# Shaping an antibody Fv against an acyl carrier protein

The target is the acyl carrier protein of *Eisenbergiella*: METVQEKVIHLIQKIGVEEEVKPEASLMDDLGLESLQIYTMLSDLEILFSIRIPEKVLMRVDTVQDMVNEIQKILGVS

The starting Fv, numbered sequentially along each chain: VH: EVQLQQSGTVLARPGASVKMSCEASGYTKGLLIIHWLKKRPGQGLEWIGTIIPDFGEASYNQRFKGKAKLTAVTSTSTAYMELSSLTNEDSAVYYCTRGDRGGGLALSLAYWGQGTTLTVSS VL: DIQMTQTTSSLSASLGDRVTISCRASQDIEDDLTWYQQKPDGTVKLLIYYASDLLSGVPSRFSGSGSGTDYSLTISNLEQEDVANYFCQQGYDFPLTFGGGTKLEIK

This is the structural model for those sequences.
């Protein structure tokens, strides 16, 4: 069973990022994701975890780990 | 062009189990995500659950936990739904669907299979 | 669960008419409302997403409006091909839920 972090990294890798996805990597600056890709990623994450992720969460997210942390908060896990 | 081809009509007895399939074809980018829906006459559609084949885990509507089991085979892009302990209330048309990949709207169900009719009779 | 209600189950109208179909959510769904058309042959098309955004390829005589809990689908200049069942769906929270549908017929 993958952890939240492992699932998030796995999903980001599947959306077409060729380099290794590291927790400290910036979604836009390091991984090269554009706005549409980030919104698609958000929607995919909602489905994967069966949660609602308010769009405003993206204001607090720069890195992969930031996204992991926000999802963990919504799920009530650490 | 995205297509979802569902398996054929099923006749079953109460207490049995059945398994139906949904094969996805056509070009898409990103994750394959398959939603399953139930339609009974005189009632609105019900969401049963969702599977992402690459992860192999499914999300379920609480009302269908224990009734439905979703699985998938990534190499053939095929999702499966097994319904167990069948009763007359399971008689319905079952649809598989997938979302549109634009604008963060994977829950807007752009592509629909033709439906699989299940009839449970004594 | 968020309940989606379409109080009108069937509607009869004439060619060229303007018709409006209503959908109400049991709570604010922040415009996460999708409209579908199911033709008599069973095929389903997505018409409108996010309450008012027209899917590419859908005729402009279809439009969506509303916010919060109250949403509407409008079909202007009704055509014979518009004979169908129209239903709404919220994607705001799980489980996904659907309206009961409104069947449109041409008299």

Every structure and outcome here is a computed prediction, with no experiment behind it.

## The CDR-H1, CDR-H2 and CDR-L3 loops

Does VH E57L with VL Y92F reduce binding to the target? Yes, predicted binding falls sharply. In the starting design, VH Glu57 forms a salt bridge with target Lys7, and VL Tyr92 hydrogen-bonds to target Arg52. Removing the charge and the hydroxyl plausibly costs both links, though the mutant cannot be placed reliably. The start remains the incumbent, our best design so far.

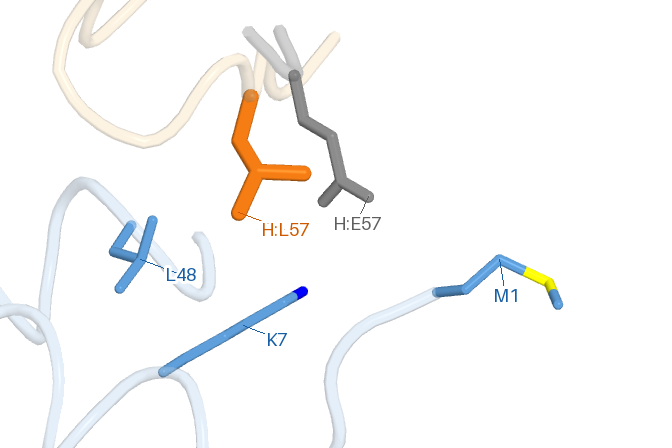
VH E57L, with the old side chain gray, the new one orange, and target Met1, Lys7 and Leu48 blue. These views use one predicted model apiece and draw its polar contacts as dashes; the text goes by what most predictions agree on, which may be fewer bonds.

Is the VH L31I, VL F94L mutant a stronger or weaker binder than the incumbent? Much weaker, by prediction. VH Leu31 lies against target Leu11 and Lys14, while VL Phe94 covers target Glu46, Ile47, Ser50 and Ile51. Both replacements stay hydrophobic, so shape may matter, but their contacts are uncertain.

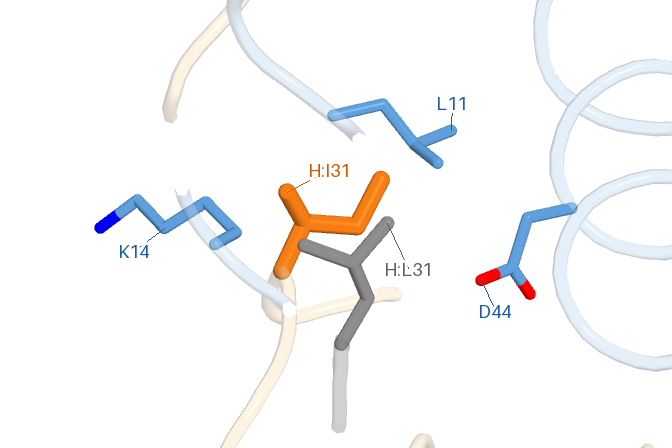
VH L31I beside target Leu11, Lys14 and Asp44.

Can you tell me whether VH I52F with VH F55L improves binding? Yes, predicted binding improves, and this mutant becomes the incumbent. VH Ile52 meets only target Leu48, whereas the larger phenylalanine also reaches Asp44 and Ile47. VH Leu55 keeps target His10 and Leu11, trading Lys7 and Leu48 for Lys14. The ring may be better placed at 52, though neither change is tested alone.

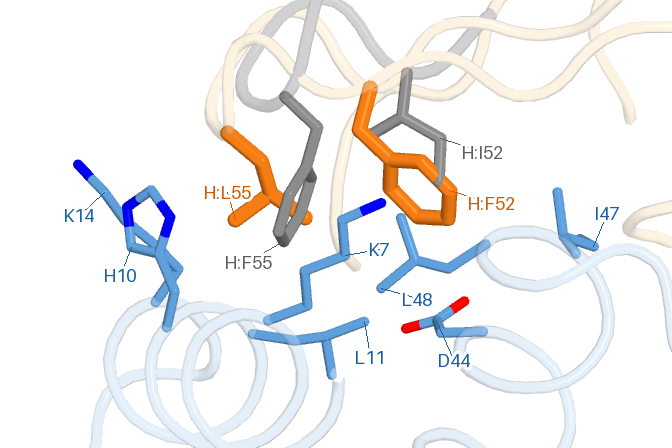
VH I52F and F55L among target Lys7, His10, Leu11, Lys14, Asp44, Ile47 and Leu48.

Could VH F52H with VH S59A cost the binder some grip? Yes, the predicted grip loosens greatly, and no dependable arrangement emerges. Histidine probably suits target Ile47 and Leu48 less well than phenylalanine. Alanine also lacks the hydroxyl with which VH Ser59 can hydrogen-bond to target Ser50 and the Ile47 backbone.

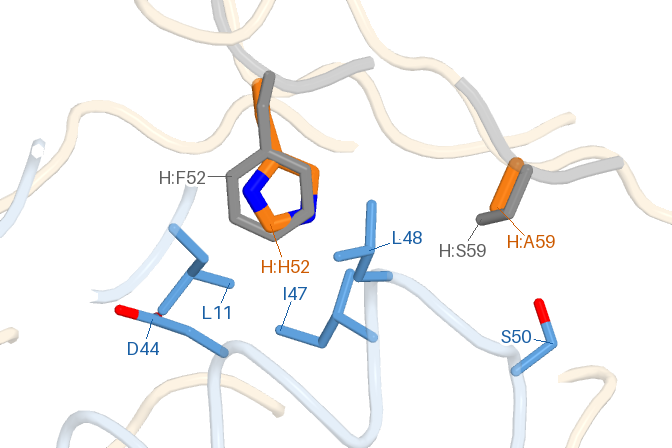
VH F52H and S59A near target Asp44, Ile47, Leu48 and Ser50.

## CDR-H3 and CDR-H2 along the target's helices

Would you expect VH R101P with VH L107K to hurt the interaction? No, it is predicted to help, and both changes carry forward. VH Arg101's salt bridge to target Asp44 disappears, and the proline only grazes target Thr40. VH Lys107, however, keeps leucine's contact with target Ile47 and adds a salt bridge to Glu46. Lysine's long hydrocarbon stem and charged tip seem to suit these neighbors.

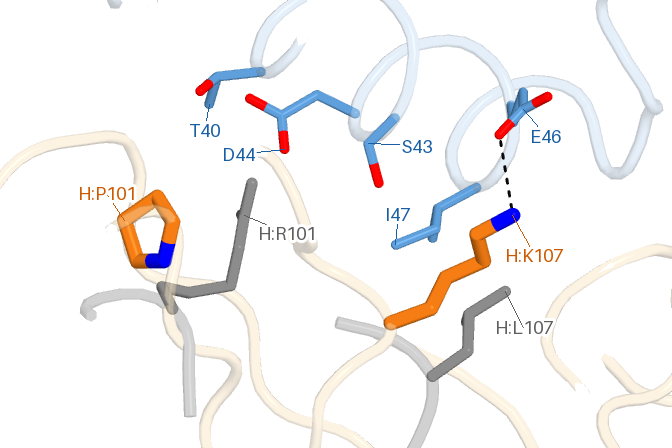
VH R101P and L107K with target Thr40, Ser43, Asp44, Glu46 and Ile47.

Does VH D54L with VH A106G reduce binding? Yes, the predicted loss is large. VH Asp54 only brushes target His10 and Lys14, as VH Ala106 does target Ser43, Asp44 and Ile47. Such light contacts do not explain the drop, and the mutant's position is unresolved.

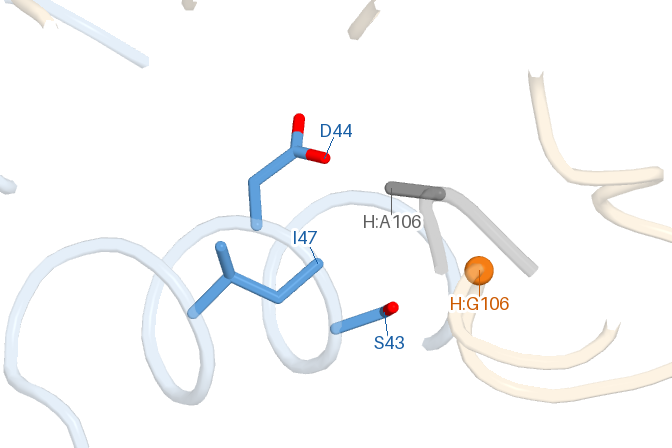
VH A106G beside target Ser43, Asp44 and Ile47.

Is the VH L55F, VH S59V mutant stronger or weaker than the incumbent? Far weaker, as modelled. The ring at VH 55 gains target Leu48 but gives up Leu11 and Lys14. VH Val59 also leans on target Leu48, without serine's hydrogen bond to the Ile47 backbone. Either loss could outweigh the new contacts.

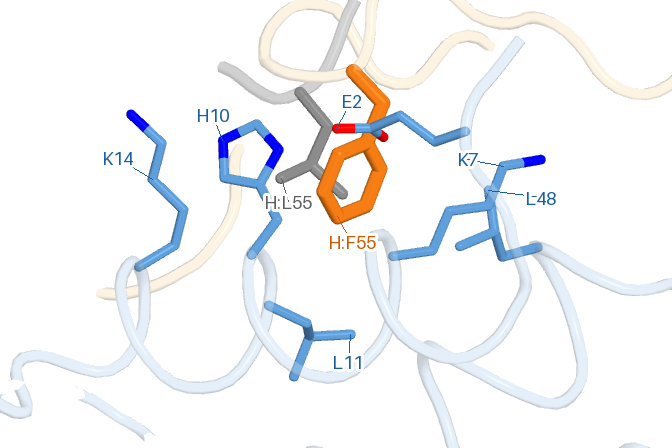
VH L55F among target His10, Leu11, Lys14 and Leu48.

## CDR-H1, CDR-H2 and the light-chain loops

Compared with the incumbent, do VH L32N, VH I33T and VL L55H together improve binding? Yes, computed binding improves, and all three are kept. Neither VH 32 nor VL 55 touches the target consistently, before or after, and VH 33 still only skims target Asp44. Elsewhere, VH Leu31 gains target Asp44 and VH Asp54 regains target Lys14, while VL Phe94 loses target Ile51. The benefit may be indirect, perhaps through loop shape.

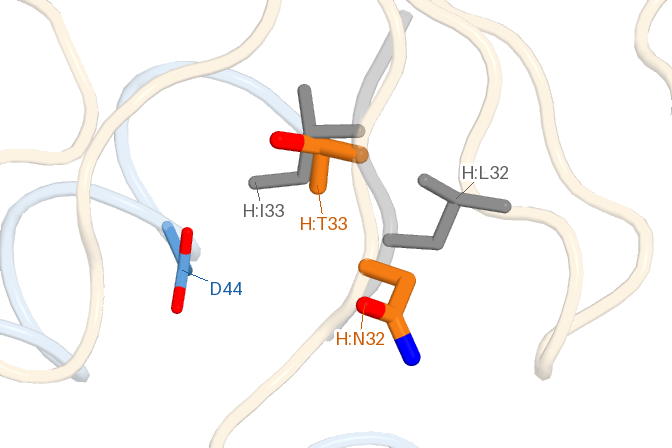
VH L32N and I33T with target Asp44.

Could VH L55F with VL D53K weaken the binder's hold? Yes, the modelled hold is much looser. VL 53 makes no lasting contact either way. VH Phe55 adds target Glu2, Lys7 and Leu48 but again loses Lys14, although VH Asp54 now forms a salt bridge with that lysine. Touching more residues need not make a better interface.

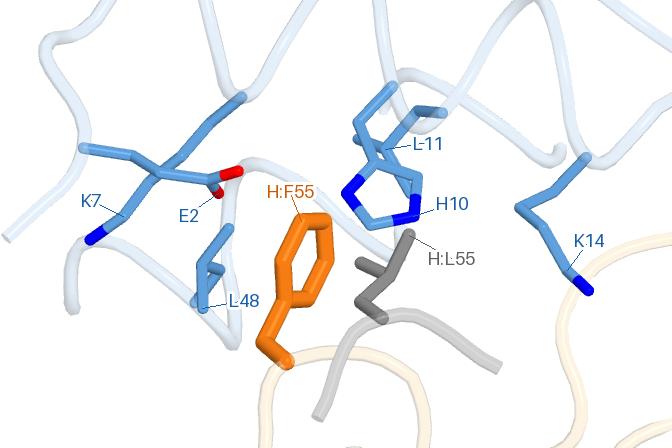
VH L55F with target Glu2, Lys7, His10, Leu11, Lys14 and Leu48.

Are VH G30T, VH D54F and VL F94N likely to hurt the interaction? Yes, they are predicted to hurt it badly. VL Asn94 hydrogen-bonds to the target's Ile47 backbone but surrenders the ring's broad packing. VH Phe54 settles against target Leu11 and Lys14 while VH Leu31 loses both, suggesting that one displaces the other. VH 30 stays marginal.

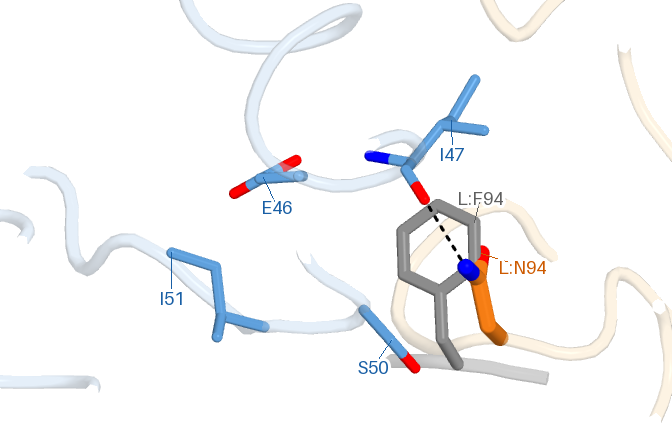
VL F94N beside target Glu46, Ile47, Ser50 and Ile51.

Does VH D54S with VL Y92I reduce binding? Yes, predicted binding drops steeply. VL Ile92 still rests against target Arg52 but cannot supply tyrosine's hydrogen bond. VH Ser54, shorter than aspartate and uncharged, hardly reaches target Lys14. Both basic residues thus lose some contact, which may account for the decline.

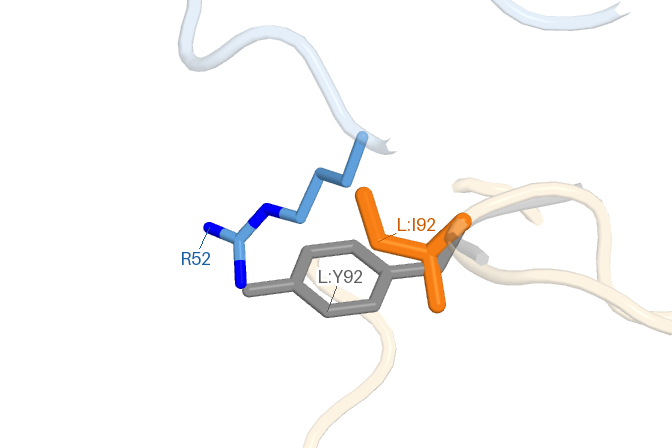
VL Y92I next to target Arg52.

## Around VH 55, 57 and 59

Is the VH L55H, VH S59D mutant a stronger or weaker binder? Much weaker in the prediction, with no trustworthy placement. Histidine brings polarity where leucine meets target Leu11. Aspartate, unlike serine, normally cannot donate a side-chain hydrogen bond, which may break the link to the target's Ile47 backbone.

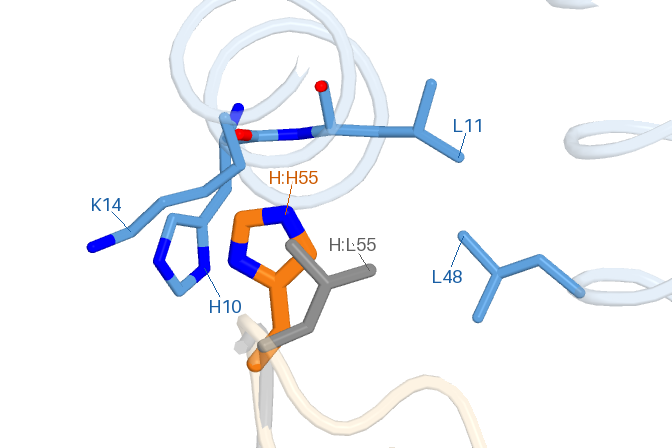
VH L55H laid onto the incumbent's pose, with target His10, Leu11, Lys14 and Leu48.

Would you say that restoring two starting residues, through VH L55F and VH P101R, improves on the incumbent? No, predicted binding declines greatly. VH Phe55 exchanges target Leu11 and Lys14 for Leu48. VH Arg101 finds no stable partner, so its former salt bridge to target Asp44 is not there to compensate.

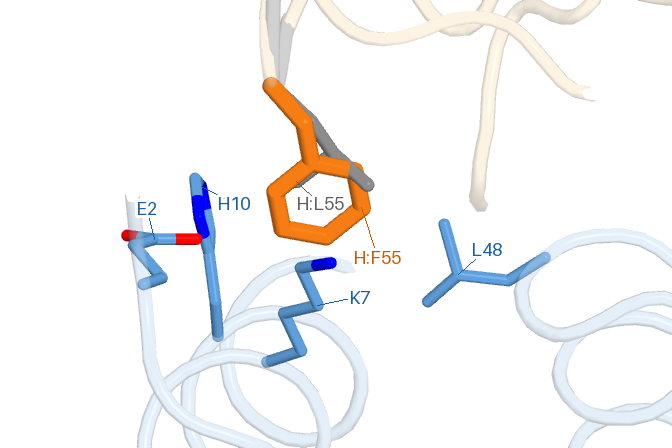
VH L55F, with the incumbent laid onto the mutant's pose, near target Glu2, Lys7, His10 and Leu48.

Could VH L55M with VH S59M cost some grip? Yes, the computed grip slackens markedly. Both methionines touch target Leu48, but VH 55 loses target Lys14, and VH 59 loses its hydrogen bonds to target Ile47 and Ser50. Extra hydrophobic contact appears a poor substitute.

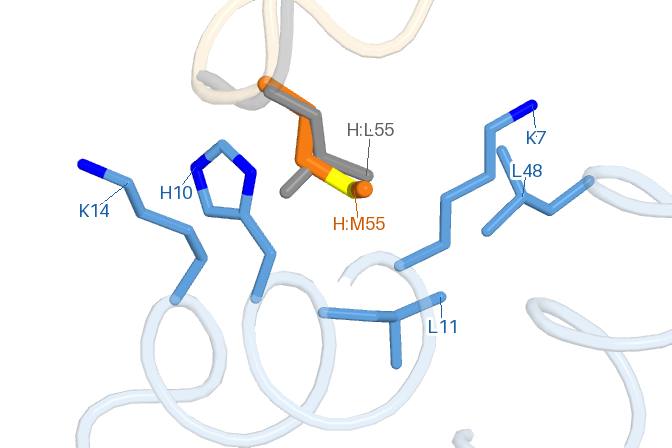
VH L55M among target Lys7, His10, Leu11, Lys14 and Leu48.

Do you think VH E57R with VH S59T hurts the interaction? Yes, the predicted harm is large. VH Glu57 lies against target Leu48 and near the like-charged Glu2, so arginine might seem attractive, and threonine retains a hydroxyl. Perhaps target Lys7 repels the arginine, or threonine's methyl group crowds the site; the mutant's geometry is too uncertain to say.

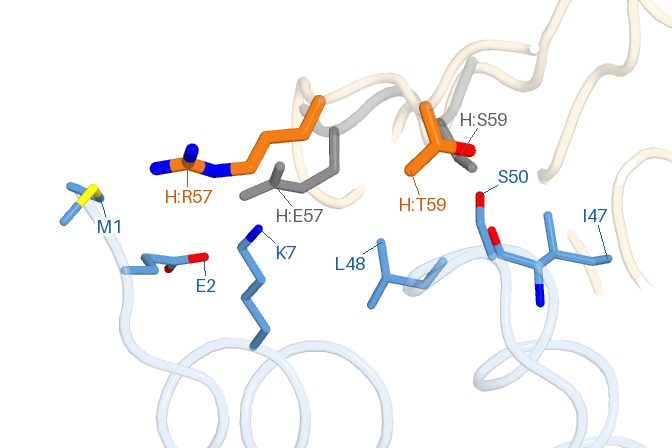
VH E57R and S59T laid onto the incumbent's pose, with target Glu2, Lys7, Ile47, Leu48 and Ser50.

Does VH G30M with VH L55A reduce binding? Yes, severely in the prediction, and no clear binding mode emerges. Alanine is probably too short to span target His10, Leu11 and Lys14 as leucine does. Methionine also adds bulk where VH Gly30 just grazes target Ile15.

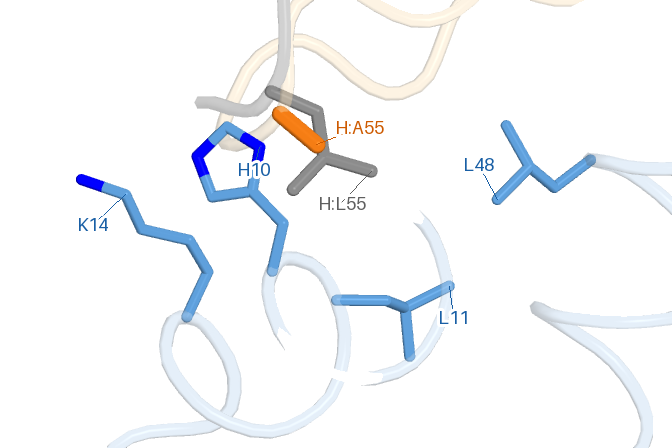
VH L55A laid onto the incumbent's pose, with target His10, Leu11, Lys14 and Leu48.

## The whole interface

The best design carries VH L32N, I33T, I52F, F55L, R101P and L107K, plus VL L55H. It is predicted to bind far better than the start, with moderate confidence in the modelled interface.

Its sequence: VH: EVQLQQSGTVLARPGASVKMSCEASGYTKGLNTIHWLKKRPGQGLEWIGTIFPDLGEASYNQRFKGKAKLTAVTSTSTAYMELSSLTNEDSAVYYCTRGDPGGGLAKSLAYWGQGTTLTVSS VL: DIQMTQTTSSLSASLGDRVTISCRASQDIEDDLTWYQQKPDGTVKLLIYYASDLHSGVPSRFSGSGSGTDYSLTISNLEQEDVANYFCQQGYDFPLTFGGGTKLEIK

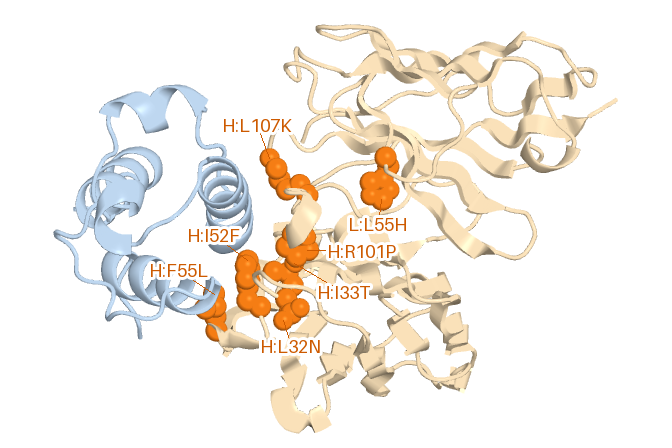
The final complex, with the target pale blue, the binder pale orange and the changed side chains as orange spheres.

What, then, does this target want? The predictions favor a hydrophobic center. An aromatic ring at VH 52 covers target Ile47 and Leu48, another at VL 94 covers target Glu46, Ile47 and Ser50, and VH Thr50 also meets target Ile47. Leucines at VH 31 and 55 lie along target Leu11 and Lys14.

Around that center, they favor matched polar partners: a small serine at VH 59 for target Ser50 and the Ile47 backbone, lysine at VH 107 for target Glu46, tyrosine at VL 92 for target Arg52, and aspartate at VH 54 beside target Lys14.

They disfavor replacing VH Leu55 or Ser59, removing the acids at VH 54 and 57, and altering the aromatic residues at VH 52, VL 92 and VL 94, even conservatively. Because every mutant combines changes, each of these preferences remains an inference.